Engineer: The target is an acyl-CoA thioesterase from Chloroflexota, possibly a single domain of it: MRRGHYRFGAPVRVRWQECDAQGIAFNGSYLGWLEVAQAEYFRNLGFSIYRVAANGYFDSAVVKVTIEYKAPVRVDEMLDLRARVGRIGNTSLTLEVAIFSESGGPDDPPLTTIESVYVGYYADTGGTRPVPDSIRELVGAWENAGEILPLANFPELAAAQGQ

The starting minibinder is: GDDDDDDDFRELMRRAYEEVRPEAADQDPDFERDPNAGLTIDFQLKRGGIVDVTLRYTSRITGEEYVARIRFRRNPDDDDVSVEVLN

Predicted structure:
């Protein structure tokens, strides 16, 4: 899938500690970049996934990750981490991530693709819980139209974010 | 999760890769240039502290797939994590 399939992107510079002695990224380093993509995706929509979970609004846990390594990632390369939410189920959310070289052209294929599935849960009981309507609406507006809805439309989420 | 959980998960991934590096990848002439080439990693977190990891390597020369499956299990009575190859 090409870079333009994704509305959201975040830059990351590959560090030496993420790479082997030949300067090629370890396969586990991509989990760190996945977390950056997830966190920055929702920050673009107005909230920190860490803060709202800490304040009791919504907790989620990763339950499945699939990583396809298509081309190497090298030390000191600037990456364009592209992300979209491809699906929201009742209790689940699927984040689709594609990693591009920032210096690459718009038609270049991704270096890596990642699919990550998250499930909402209640921290006190461990039971699964629905994805909040606030998150559905924020994601929907962004994915369908590139619009960021005001967080004030969702008072409980806004309070959990500290706004 | 906190930062300690993230470090634990990265260590499990490292152990999984080291335990089951496909033998056929050693014969791939491009392996040393790109040791991840042709690799797909799928992992699923299950109840009971279980993480199942599937590593799938496709040779760029032959098109053959080499599949390794590993189960990590956190012992609830201590901090140990057991490793079982499921092939």
């Amino acid at each position: 899938m090409r870079r333009g399939h994704y509305r959201f992107g975040a830059p990351v510079r590959v560090r030496w500690q993420e790479c082997d002695a030949q300067g090629i990224a370890f396969n586990g380093s991509y989990l760190g970049w996945l977390e950056v993509a997830q966190a920055e995706y929702f920050r673009n929509l107005g909230f920190s996934i860490y803060r709202v979970a800490a304040n009791g609004y919504f907790d989620s846990a990763v339950v499945k990750v699939t990583i396809e390594y298509k081309a190497p990632v090298r030390v000191d390369e600037m990456l364009d981490l592209r992300a979209r939410v491809g699906r929201i189920g009742n209790t689940s959310l699927t984040l689709e991530v594609a990693i591009f070289s920032e210096s690459g052209g718009p038609d270049d294929p991704p270096l890596t693709t990642i699919e990550s599935v998250y499930v909402g849960y209640y921290a006190d009981t461990g039971g699964t819980r629905p994805v909040p309507d606030s998150i559905r609406e924020l994601v929907g507006a962004w994915e369908n139209a590139g619009e960021i809805l005001p967080l004030a439309n969702f008072p409980e989420l806004a309070a959990a974010q500290g706004q | 999760g906190d930062d300690d959980d993230d470090d634990d998960f990265r260590e499990l991934m490292r152990r999984a890769y080291e335990e089951v590096r496909p033998e056929a990848a050693d014969q791939d002439p491009d392996f040393e240039r790109d040791p991840n080439a042709g690799l797909t990693i799928d992992f699923q977190l299950k109840r009971g502290g279980i993480v199942d990891v599937t590593l799938r390597y496709t040779s760029r020369i032959t098109g053959e797939e080499y599949v390794a499956r590993i189960r990590f299990r956190r012992n609830p009575d201590d901090d140990d994590v057991s490793v079982e190859v499921l092939n």

How does it sit?

Analyst: The structures and effects here come from computation and interface scoring, not from experiment. The binder's first strand runs alongside a target strand, with L39, I41, F43 and L45 making backbone hydrogen bonds to target Y69, I67, V65 and V63, respectively. In the preceding loop, D34 rests on target P72 and N36 hydrogen-bonds to the backbone of target A25. On the binder's first helix, M13 touches target L31, while D6 lies near the similarly charged target E35.

Engineer: What does I41M do in the binder?

Analyst: Predicted affinity is essentially unchanged, so the starting sequence remains the working design. Methionine keeps the backbone bond to target I67 and the packing on Y69, which may be enough despite losing contact with N27.

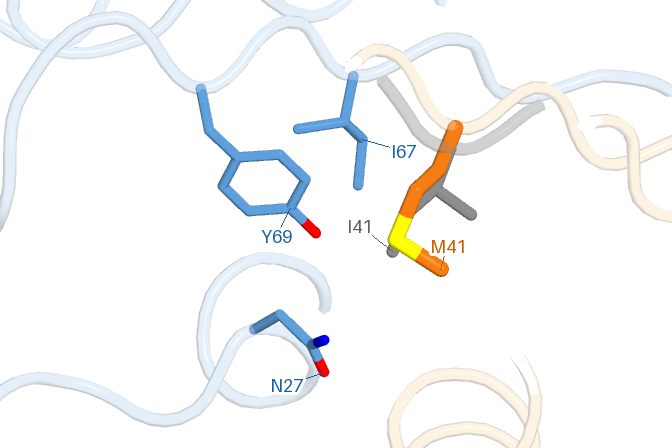
I41M, with the old side chain in gray, the new one in orange, and target N27, I67 and Y69 in blue. The close-ups each come from a single predicted structure, whose polar contacts are dashed; the text counts only contacts that most of the models share.

Engineer: What about N36Q, L39R and D42A together?

Analyst: That candidate is far inferior by the score and has no reliable bound position. Beforehand, N36 bonds to target A25, L39 lies against Y69, and D42 bonds to T66. Disturbing them all may undo the fit, but no single mutation can be blamed.

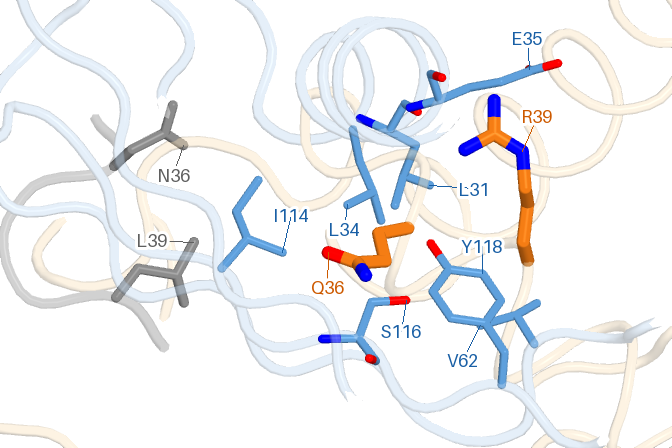
N36Q and L39R, overlaid on the earlier pose, with target residues including L31, E35 and V62.

Engineer: And D6R, F9R, A37R and L45F?

Analyst: Predicted affinity increases, and this becomes the working design. F45 reaches beyond target V63 to V62 and V65, a nonpolar patch suited to its ring. D6R removes the like-charge pairing with target E35, though without forming a stable contact. R9 lies against target L31, which F9 only grazes, and loop residue R37 merely brushes Y69 and K70. Binder Q44 loses its packing on target K64. Better coverage and less repulsion are both plausible causes.

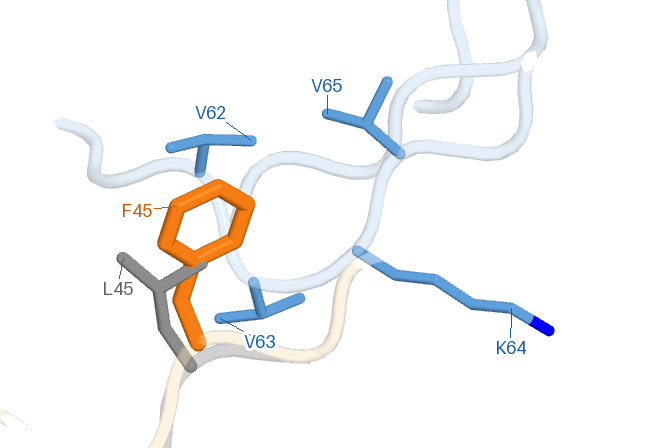
L45F beside target V62, V63, K64 and V65.

Engineer: From there, how does F45H fare?

Analyst: It is about level by the score, so F45 stays. Histidine keeps the contacts with target V62 and V63 but loses V65. Meanwhile, binder G38 gains a backbone bond to target Y69, and D42 a salt bridge to target K64, which may compensate.

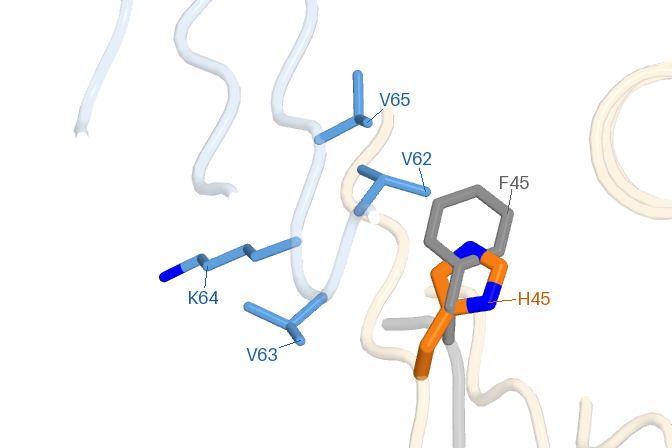
F45H with target V62 through V65.

Engineer: Suppose the mutations are R6D, R9F and F45L.

Analyst: Predicted affinity decreases. D6 is back near target E35, F9 touches V62 in place of L31, and L45 covers only V63. Binder F43 also loses its packing on target V65, although G38 and Q44 gain contacts. Since R37 remains, A37R alone seems insufficient to explain the earlier gain.

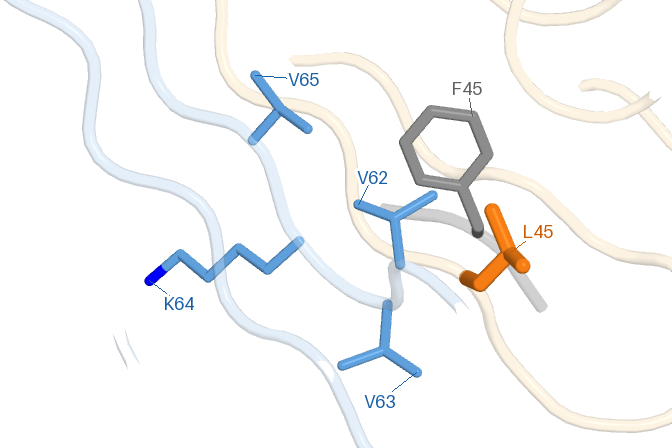
F45L with target V62 through V65.

Engineer: What happens with R14I, on the first helix?

Analyst: The candidate is inferior by the score. Arginine only skims target N27, and isoleucine only skims G28, so the contacts offer no clear reason.

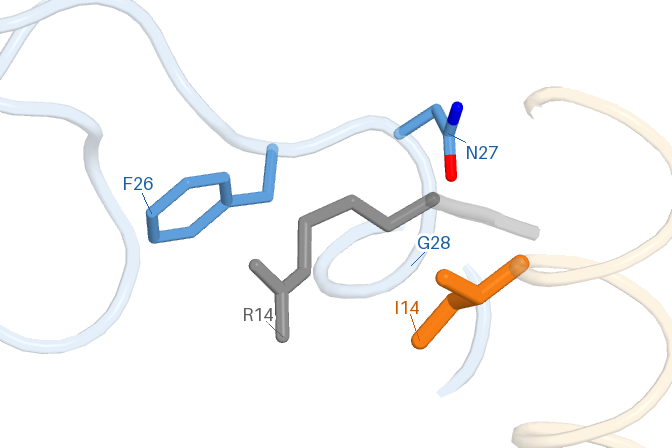
R14I near target F26, N27 and G28.

Engineer: And Q44P, in the first strand?

Analyst: Predicted affinity decreases sharply, and the binder cannot be placed with confidence. Q44 has only a glancing contact with target V63, so the cause is probably the backbone. Proline lacks an amide hydrogen and restricts backbone angles, which could distort the pairing strand.

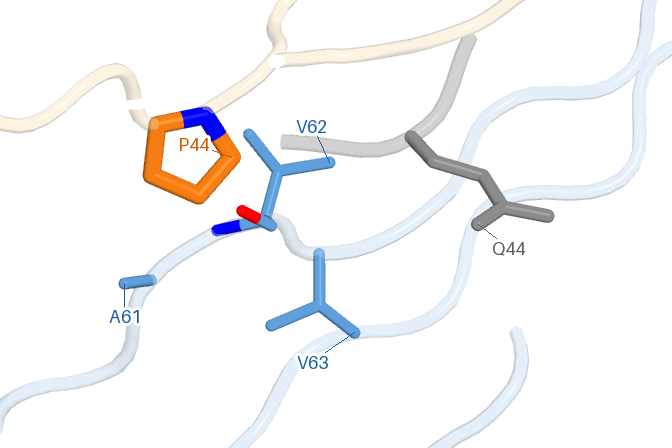
Q44P, overlaid on the earlier pose, with target A61, V62 and V63.

Engineer: Next door, what does F43L do?

Analyst: It is superior by the score and joins the working design. Leucine keeps the backbone bond and packing with target V65 and also reaches L31, while binder G38 gains a backbone bond to target Y69. The smaller nonpolar side chain may let the strands settle together more easily.

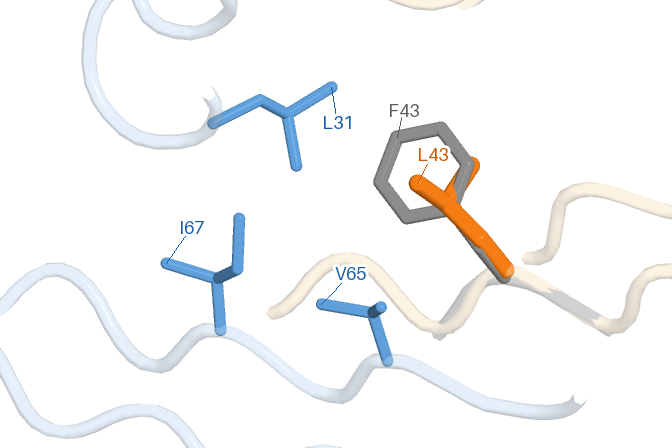
F43L among target L31, V65 and I67.

Engineer: How about R14T, D34Y and G38Y?

Analyst: Predicted affinity decreases. T14 has no lasting contact, Y34 leaves target P72, and Y38 loses the backbone bond to Y69. Binder T40 also comes away from target E68. The loop may accommodate bulky rings poorly, though the helix mutation could contribute.

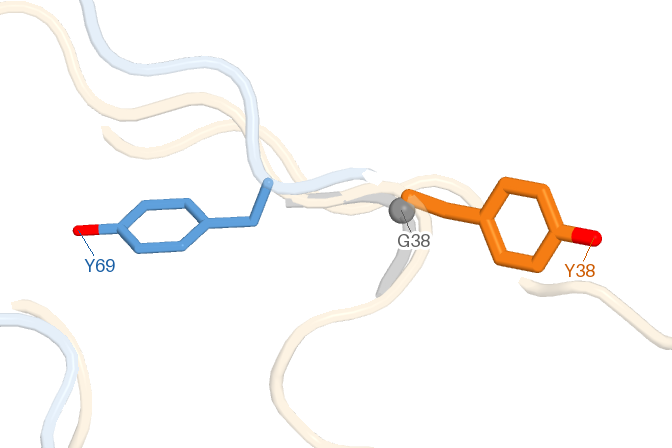
G38Y beside target Y69.

Engineer: Consider D34A, T40Y, I41Q and F45Y.

Analyst: By the score, this is far inferior, and no dependable pose emerges. In the working design, D34 meets target P72, T40 meets E68, I41 meets N27 and Y69, and F45 covers V62 and V63. Added bulk or polarity along the strand may spoil that packing, but the effects cannot be separated.

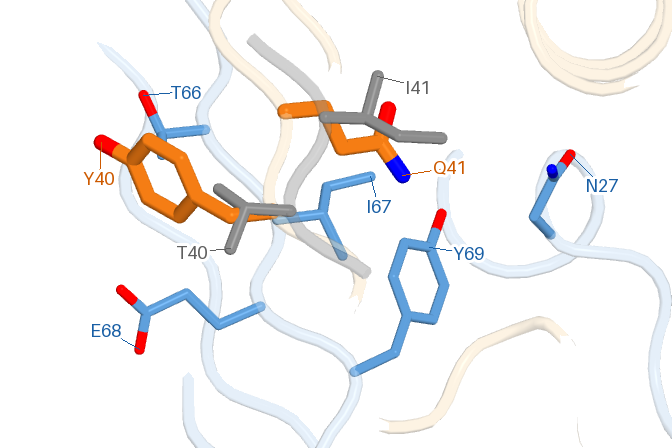
I41Q and T40Y, overlaid on the earlier pose, with target N27 and T66 through Y69.

Engineer: What comes of L39I, R60P and D78T?

Analyst: Predicted affinity increases, and all three enter the working design. The contacts do not explain why. I39 bonds to and packs against target Y69 as leucine does, and loop positions 60 and 78 have no persistent target contact before or after. The N36 bond to target A25, the G38 bond to Y69 and the T40 contact with E68 even disappear.

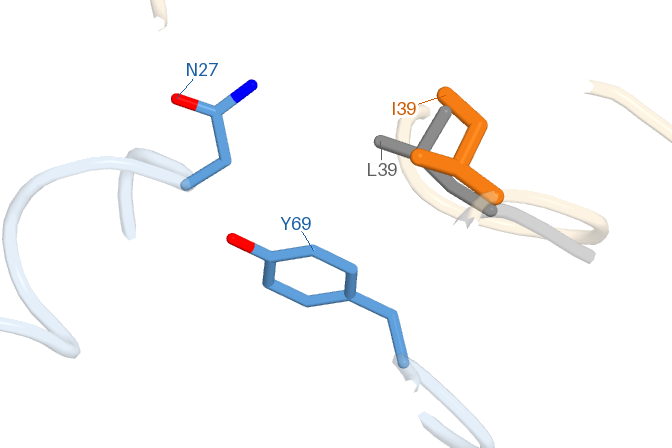
L39I with target N27 and Y69.

Engineer: Then F31Y, D34L and R47P?

Analyst: This candidate is far inferior by the score. Position 31 still has no stable contact, L34 loses target P72, and P47 loses a faint touch on G126. Proline may disturb the strand. Binder N36 and G38 regain their hydrogen bonds, so those bonds alone seem a poor guide to the outcome.

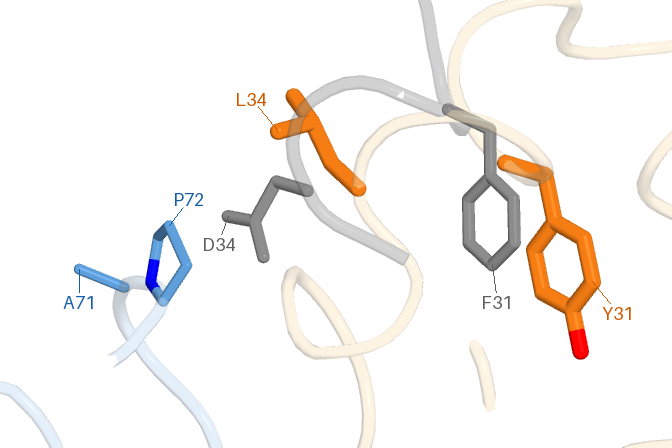
D34L and F31Y with target A71 and P72.

Engineer: What of R9L, N36Q, I41L and F45K?

Analyst: There is a large decrease in predicted affinity. L41 keeps its backbone bond but loses the packing on target N27 and Y69. Q36 also leaves N27, while gaining hydrogen bonds to target A25 and Y30. L9 and K45 preserve the existing contacts, though lysine brings a charge to the target's valines. That charge or the lost packing could be responsible.

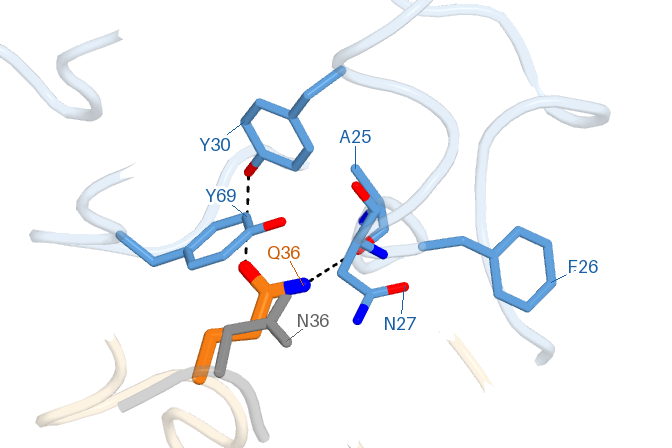
N36Q with target A25, F26, N27, Y30 and Y69.

Engineer: How does D4Y compare?

Analyst: It is inferior by the score. Neither residue at this early helix position holds a target contact, so the interface leaves the result unexplained.

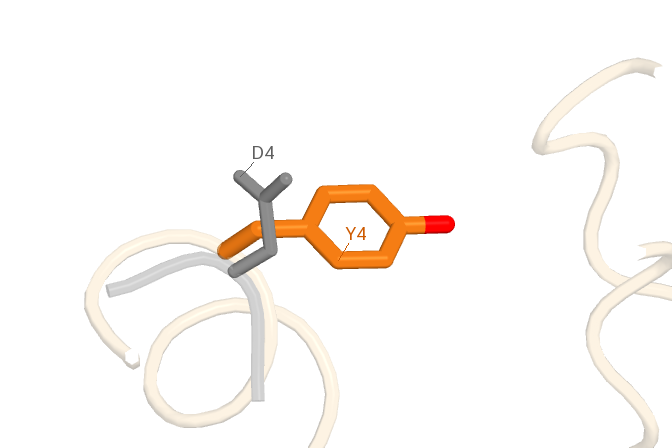
D4Y, with no target residue close enough to draw.

Engineer: And E32L, I41F and L43W?

Analyst: Predicted affinity decreases greatly, with no trustworthy placement of the binder. Loop residue E32 only grazes target Q22, whereas I41 fits against N27 and Y69, and L43 against V65. Large rings may crowd those strand positions, although no candidate isolates either mutation.

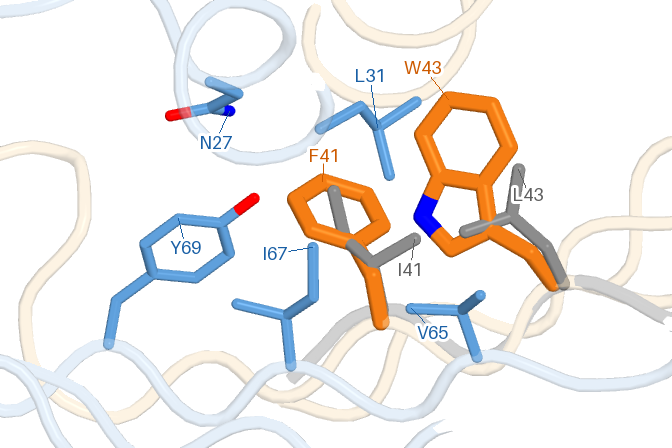
I41F and L43W, overlaid on the earlier pose, with target N27, L31, V65, I67 and Y69.

Engineer: What do E32T, D34R and I41H give?

Analyst: A candidate that is far inferior by the score. T32 and R34 lose touch with target Q22 and P72. H41 retains isoleucine's contacts and adds a hydrogen bond to target Y69, and binder N36 adds one to N27. These bonds may not repay the lost loop contacts or the cost of shielding a polar ring from water.

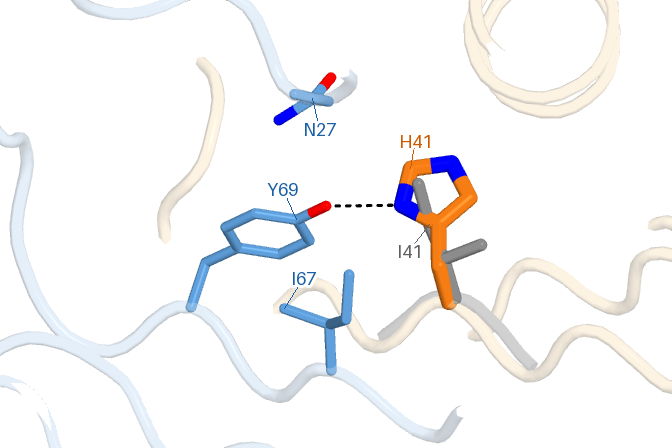
I41H with target N27, I67 and Y69.

Engineer: Which design is best overall?

Analyst: The one carrying D6R, F9R, A37R, L39I, F43L, L45F, R60P and D78T. It is far superior to the start by the score, and its interface is confidently predicted.

Its sequence is: GDDDDRDDRRELMRRAYEEVRPEAADQDPDFERDPNRGITIDLQFKRGGIVDVTLRYTSPITGEEYVARIRFRRNPDTDDVSVEVLN

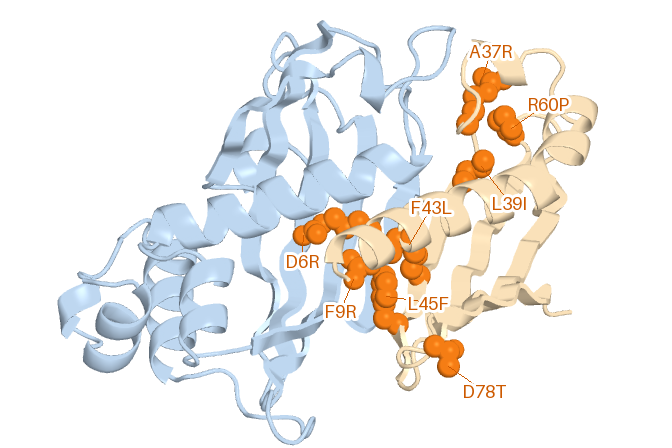
The final complex, with the target in pale blue, the binder in pale orange and side chains that differ from the start as orange spheres.

Engineer: So what does this target want from a binder?

Analyst: The predictions favor a strand paired with target V63 through Y69 and carrying nonpolar side chains. Binder I39 and I41 lie against target Y69, L43 against V65, and F45 over V62 and V63, while D42 hydrogen-bonds to target T66. Methionine is tolerated at 41, leucine is preferred to phenylalanine at 43, and either a phenylalanine or a histidine ring serves at 45.

The binder's helix and loop support that strand. In the final model, R6 forms a salt bridge with target E35, and R9, R10 and M13 together cover target N27, G28 and L31. Binder D34, P35 and N36 rest on target P72, I24 and N27, respectively.

The predictions disfavor proline within the pairing strand, as well as R14I and D4Y. Less certainly, since the evidence comes from combined mutations, they favor keeping D34 and G38 and avoiding an acidic residue near target E35, polar or aromatic residues at 41, tryptophan at 43 and lysine at 45.